Scientist: The target is a phage integrase family protein from Cupriavidus, possibly a single domain of it: MPTLIAELWEAPAAQRLRFVLDFAYATGLRASELVSATLGGIETDAHGDHWLHLVGKGAKAGKVALPPLARAALDRYLVERGLSVTPARWAPRSPLIGGLGQDAASGITGTRLWGVLRRFFTQAAT

The starting binder is a nanobody: QVQLVESGGGLVQAGGSLRLSCAASGNIPKLNVMGWYRQTPGSQRELVATIGVRGGNYAGNTNYVDSVKGRFTISGDNAKNTVYLQMSSLKPEDTAVYYCNLDWRGYTYYDDLDYWGQGTQVTVSS

Here is the predicted structure of the unmutated complex.
């Protein structure tokens, strides 16, 4: 995409891919965990540490720490989505990974996310 | 330090249209979210529409509250550092004071920066 373009904005799909890669790297989360995550799952505890509560399979729920790199990736992606970076303003069910176009309010499906990641890593194989 | 100046409010009949403007000036953060909120007496401010902003580029992704989707459009003018809310098919329930907001948080700063305009009244008569 030409950078003169959109004058500082990447396409929404590229914005999302960058977020997924950065956030997954920083947190160690799998794609399936990211797909089901919501903004309401993000917590700042009494010590000022930040956490994401996982939507676990079956009875196994948990949480993962959000290090500064993960939080920065999230704030950037929120801006790119046009969403507030102030937690008190978030709709709790808003997906962590947004949909595109007509599906923007819905999250990405696991199948679609795997397709996006597979294409990216296939292109990088050369 | 950022200053936000709203304009364009007024009285309009139901079914009519208005365009609100919010000009931003001062030391504007490179990545931010601008938007419109509205408030009636006795209620909390309600999100109306937001748009991502990057380095003076006001063509980021947008977000709307369900009640205005299809009727309101948020946009910006890069040359003027100005965000607009085009309101169409106005209803009496859209009557409120409309506030412009600029919201951001950077990786190197953990402070939430939150700037508001003074508001502009929109009154929609039956």
């Amino acid at each position: 995409m030409p950078t003169l373009i959109a004058e500082l904005w990447e396409a929404p799909a590229a914005q999302r891919l960058r977020f997924v890669l950065d956030f997954a790297y920083a947190t160690g989360l799998r794609a399936s965990e990211l797909v089901s995550a919501t903004l309401g799952g993000i917590e700042t505890d009494a010590h000022g540490d930040h956490w994401l509560h996982l939507v676990g399979k079956g009875a196994k729920a948990g949480k993962v720490a959000l290090p500064p790199l993960a939080r920065a990736a999230l704030d950037r992606y929120l801006v790119e989505r046009g969403l507030s970076v102030t937690p008190a303003r978030w709709a709790p069910r808003s997906p962590l990974i947004g949909g595109l176009g007509q599906d923007a309010a819905s999250g990405i499906t696991g199948t679609r996310l795997w397709g996006v990641l597979r294409r990216f890593f296939t292109q990088a194989a050369t | 330090q950022v200053q936000l100046v709203e304009s364009g409010g007024g009285l309009v009949q139901a079914g009519g249209s208005l365009r609100l403007s919010c000009a931003a000036s001062g030391n504007i953060p490179k990545l931010n979210v601008m938007g419109w909120y509205r408030q009636t007496p006795g209620s909390q401010r309600e999100l109306v529409a937001t748009i991502g902003v990057r380095g003076g580029n006001y063509a980021g992704n947008t977000n709307y509250v369900d009640s205005v989707k299809g009727r309101f459009t948020i946009s910006g003018d890069n040359a003027k550092n100005t965000v607009y809310l085009q309101m169409s098919s106005l209803k009496p329930e859209d009557t409120a004071v409309y506030y412009c907001n600029l919201d951001w948080r950077g990786y190197t700063y953990y402070d939430d920066l939150d700037y508001w305009g003074q508001g502009t009244q929109v009154t929609v008569s039956s």

Where do they meet?

Colleague: Mainly along target residues D75 to R89, where V79, L83 and V85 offer hydrophobic surface among charged and polar groups, and at a target loop around W9. Numbering runs sequentially along each chain, without an antibody scheme. The structures, and every verdict on whether a mutation helps or hurts binding, are computed rather than measured.

Scientist: The first round makes N101D in the binder's CDR3. What happens?

Colleague: N101 hydrogen-bonds to target R89. The mutation is predicted to leave stability about the same, so the starting design stays. D101 forms a salt bridge with R89, and binder Y37 gains a hydrogen bond to it. Binder D103 and D114 already pair with that arginine, so another acid may add little.

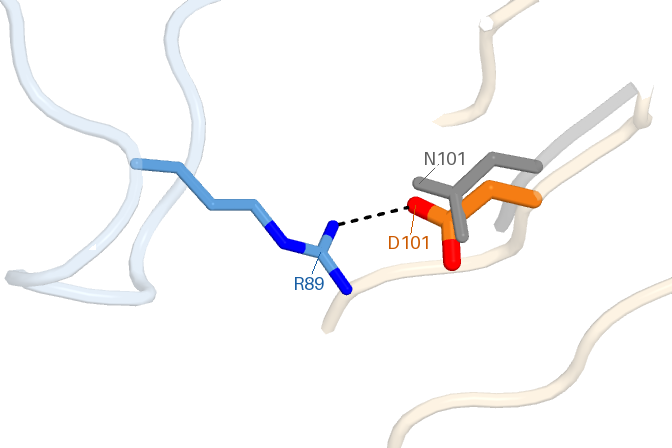
N101D beside target R89, with the old side chain gray, the new one orange and target residues blue. Dashes in these pictures mark polar contacts in a single prediction; a bond that most other predictions lack is treated as absent in the text.

Scientist: What about V53P in CDR2?

Colleague: V53 grazes target W9 and V79. Proline is predicted to destabilize the complex severely. The variant cannot be placed reliably, so contacts offer no explanation, though proline's restricted backbone may distort the loop.

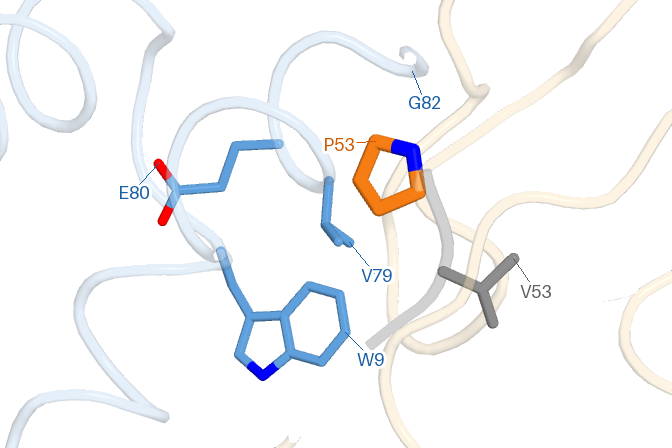
V53P with target W9, V79, E80 and G82.

Scientist: And N57D, in the same loop?

Colleague: N57 lies against target E7 and W9, hydrogen-bonding to W9 and the E7 backbone. By the model, the variant is about as likely to bind, and it is not kept. Aspartate preserves the W9 interactions but loses those with E7. Its side chain cannot donate a hydrogen bond, apparently at little cost here.

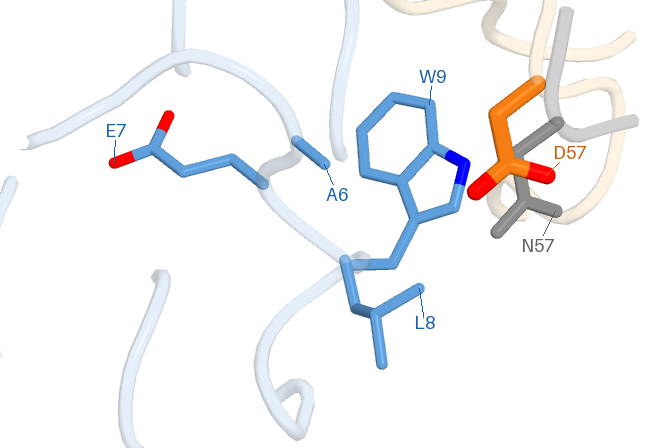
N57D with target A6, E7, L8 and W9.

Scientist: How does W104P in CDR3 fare?

Colleague: W104 makes only slight contact with target V85. With proline, the design is far less likely to bind, by the model. No dependable arrangement emerges. With so little contact to lose, a disturbed backbone next to binder D103 is a plausible cause.

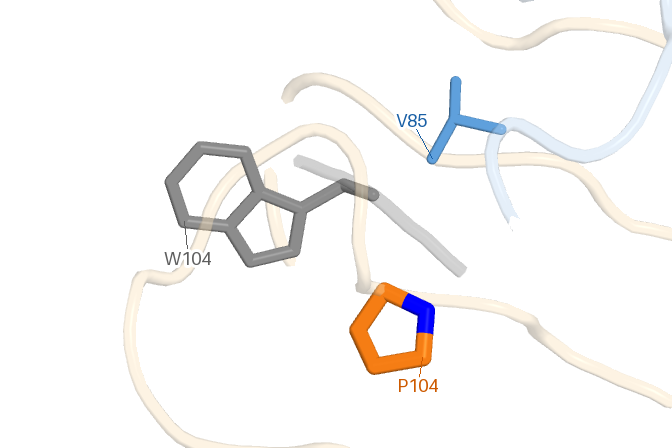
W104P beside target V85.

Scientist: Back at position 53, what does V53Y do?

Colleague: It replaces the valine that brushes target W9 and V79, and is predicted to destabilize the complex, though less drastically than proline. Its contacts are uncertain. Tyrosine may be too bulky, and both results suggest that a compact side chain on an undistorted backbone suits this spot.

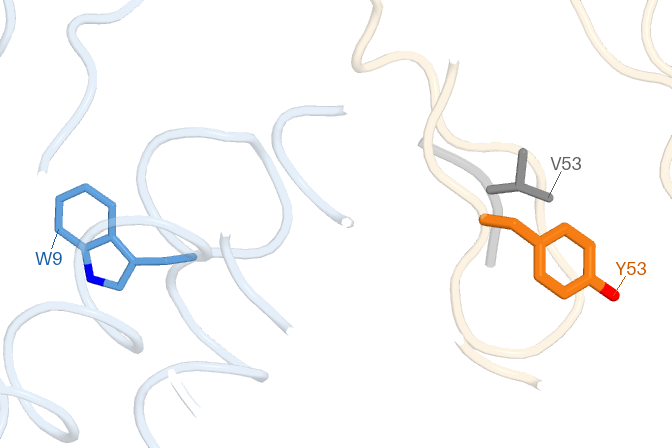
V53Y beside target W9.

Scientist: The next round combines N32S in CDR1 with G52D in CDR2.

Colleague: N32 lightly touches target V79, while G52 skims W9, V79 and G82. The pair makes binding far less likely, by the model, and leaves no trustworthy placement. Aspartate may force bulk and charge into a tight space, but neither mutation is tested alone.

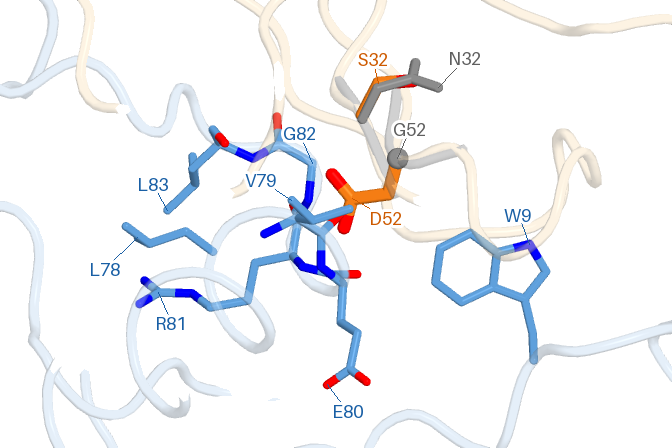
G52D and N32S laid onto the earlier design's pose, with target W9 and L78 through L83.

Scientist: What comes of A59V in CDR2?

Colleague: A59 just reaches target W9. Valine is predicted to destabilize the complex. The binder's position becomes uncertain, so crowding by the branched side chain is only a guess.

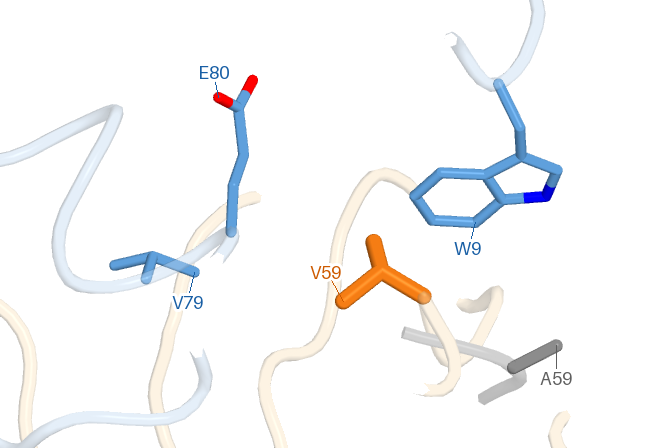
A59V with target W9, V79 and E80.

Scientist: And T50V, also in CDR2?

Colleague: T50 hydrogen-bonds to the backbone of target G82. This variant is less likely to bind, by the model, and the starting design still stands. There is no reliable structure to inspect, but valine has nearly threonine's shape without its hydroxyl, which suggests that the hydrogen bond matters.

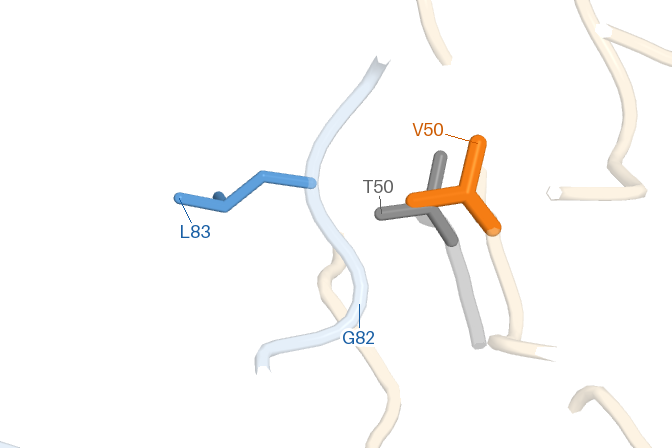
T50V with target G82 and L83.

Scientist: What about G55D in CDR2 together with R105P in CDR3?

Colleague: G55 has no consistent target contact, and R105 forms a salt bridge with target D75. The pair is predicted to stabilize the complex and becomes the best design so far. D55 has no regular partner either, while P105 rests against target D75, V79 and V85. Fitting a ring against those valines may be worth more than the salt bridge, though this round cannot separate the two mutations.

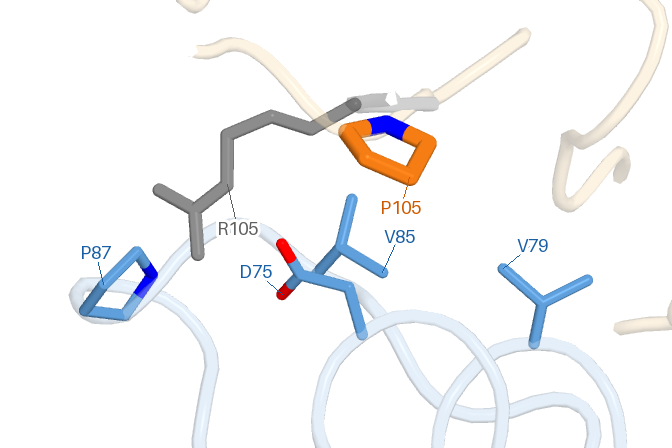
R105P with target D75, V79, V85 and P87.

Scientist: On that design, what do L31V in CDR1 and V53P do?

Colleague: L31 sits against target R76 and V79, and V53 lightly contacts W9 and V79. A large destabilization is predicted, with no credible binding arrangement. V53P did similar harm alone and may be sufficient here, leaving the effect of L31V unknown.

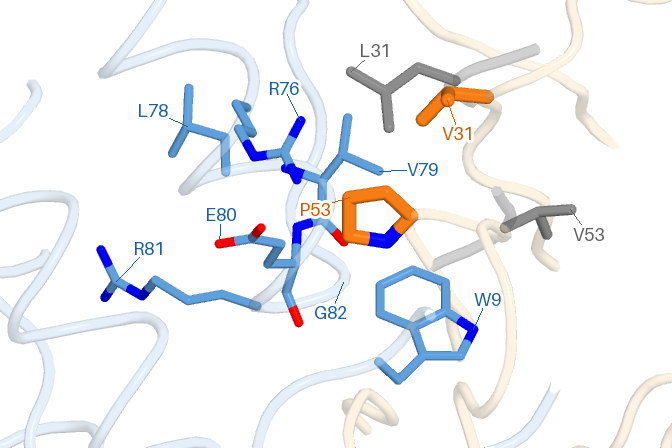
V53P and L31V laid onto the earlier design's pose, with target residues including W9, R76 and V79.

Scientist: How about N32Y with P105H?

Colleague: N32 grazes target V79, and P105 lies against D75, V79 and V85. By the model, binding becomes less likely. Y32 still only grazes V79, while H105 loses V79 and scarcely reaches D75 and V85. Binder W116 gains contact with target R89, and binder N57 loses a hydrogen bond to target W9. Looser packing at 105 could be responsible, but N32Y may contribute.

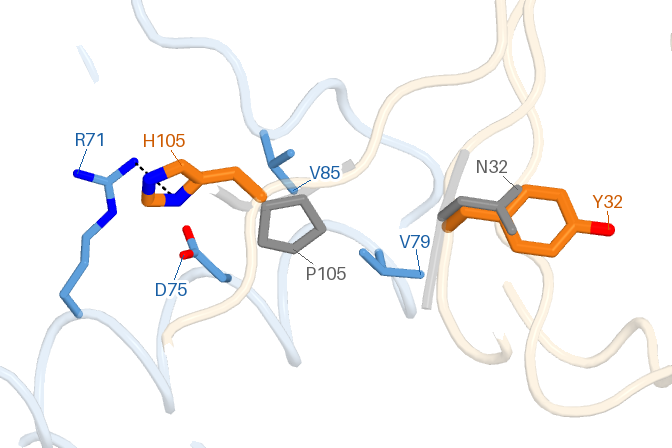
P105H and N32Y with target R71, D75, V79 and V85.

Scientist: And P105A alone?

Colleague: This removes the ring that meets target D75, V79 and V85, and is predicted to destabilize the complex, so proline stays. Alanine retains only faint contact with D75 and V85, much like histidine. Proline probably fills this patch better, and may also hold the loop in a useful shape.

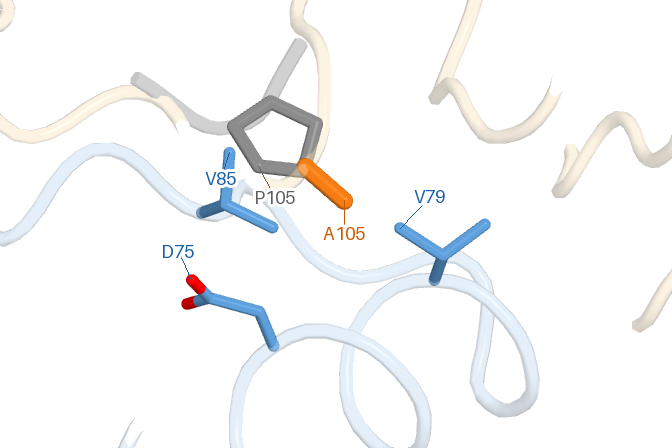
P105A with target D75, V79 and V85.

Scientist: What happens with D103F in CDR3?

Colleague: D103 hydrogen-bonds to target S84, T86 and the V85 backbone, and forms a salt bridge with R89. Phenylalanine makes the design far less likely to bind, by the model. Its placement is unresolved, but a nonpolar ring can make none of those bonds, which likely explains the loss.

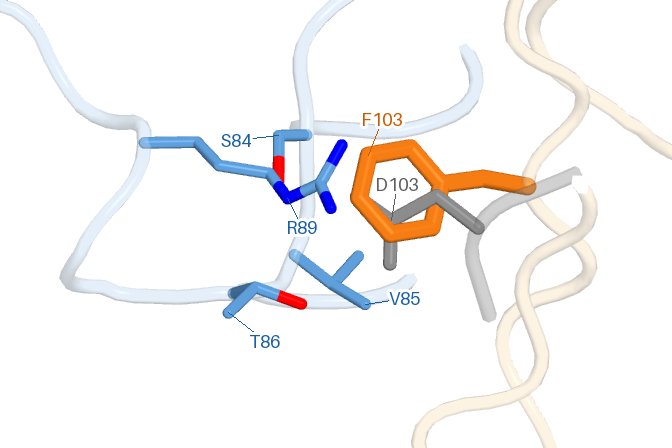
D103F with target S84, V85, T86 and R89.

Scientist: What does D55A do in CDR2?

Colleague: D55 has no lasting contact with the target. Alanine is predicted to stabilize the complex, and this becomes the best design so far. A55 brushes target A6 and E7. Binder R54 gains a salt bridge with E7, while binder N57 and D103 gain hydrogen bonds to the backbones of target E7 and T86, respectively. Removing a negative charge near E7 may let the loops settle together.

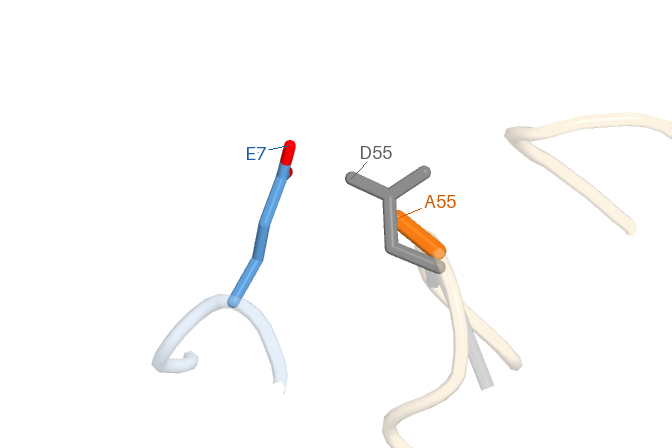
D55A beside target E7.

Scientist: And W104A in CDR3?

Colleague: W104 still only skims target V85. With alanine, the design is more likely to bind, by the model, and the mutation is kept. A104 touches V85 just as lightly, but binder Y109 now meets target D49 and hydrogen-bonds to the H50 backbone. Binder R54 gains a hydrogen bond to the target's L8 backbone, while binder N63 loses its packing against L83 and D103 its bond to the T86 backbone. Shedding bulk may let CDR3 rearrange, provided the backbone is not constrained as it would be by proline.

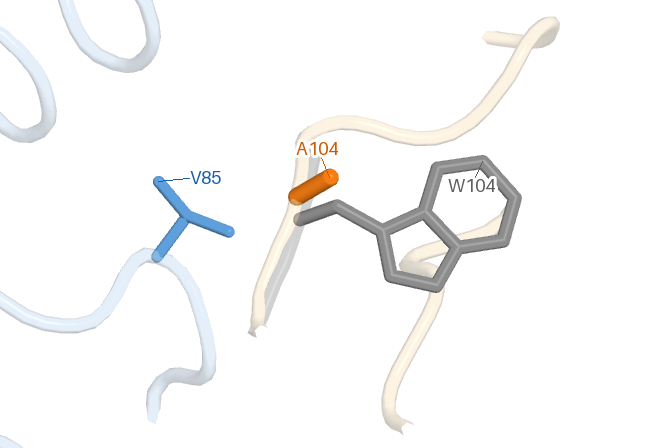
W104A beside target V85.

Scientist: Which design is best overall?

Colleague: The one carrying G55A, W104A and R105P, which is predicted to form a far more stable complex than the starting design: QVQLVESGGGLVQAGGSLRLSCAASGNIPKLNVMGWYRQTPGSQRELVATIGVRAGNYAGNTNYVDSVKGRFTISGDNAKNTVYLQMSSLKPEDTAVYYCNLDAPGYTYYDDLDYWGQGTQVTVSS

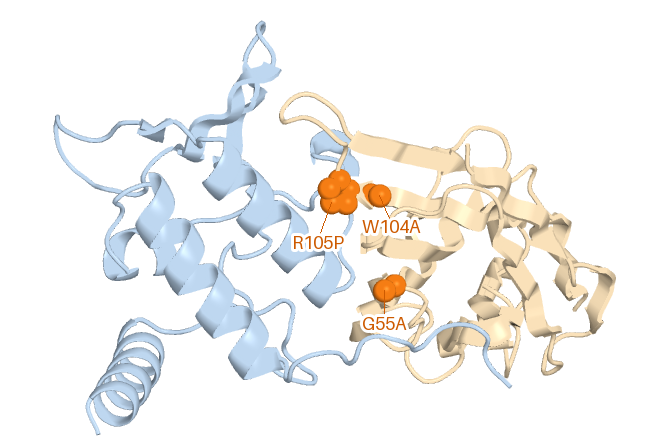
The final complex, with the target pale blue, the binder pale orange and the side chains at G55A, W104A and R105P as orange spheres.

Scientist: So what does this target want from a binder?

Colleague: The predictions favor aspartate at binder position 103, bonding to target S84 through T86 and to R89, which binder Y37, N101, D114 and W116 also surround. They favor threonine's hydroxyl at 50 for the target's G82 backbone, and proline at 105 against target D75 and V85. Binder L31 and V33 cover target V79, while R54 and N57 hold the target's E7 to W9 loop. Binder Y109, Y110 and D112 extend the interface toward target D49 and R71, though no mutation tests them.

Alanine is favored over aspartate at 55, and over tryptophan at 104. Extra acids at 57 or 101 bring no clear gain. The predictions argue against proline at 53 or 104, bulkier side chains at 53 or 59, the pairing of N32S with G52D, and hydrophobic replacements for the polar groups at 50 and 103.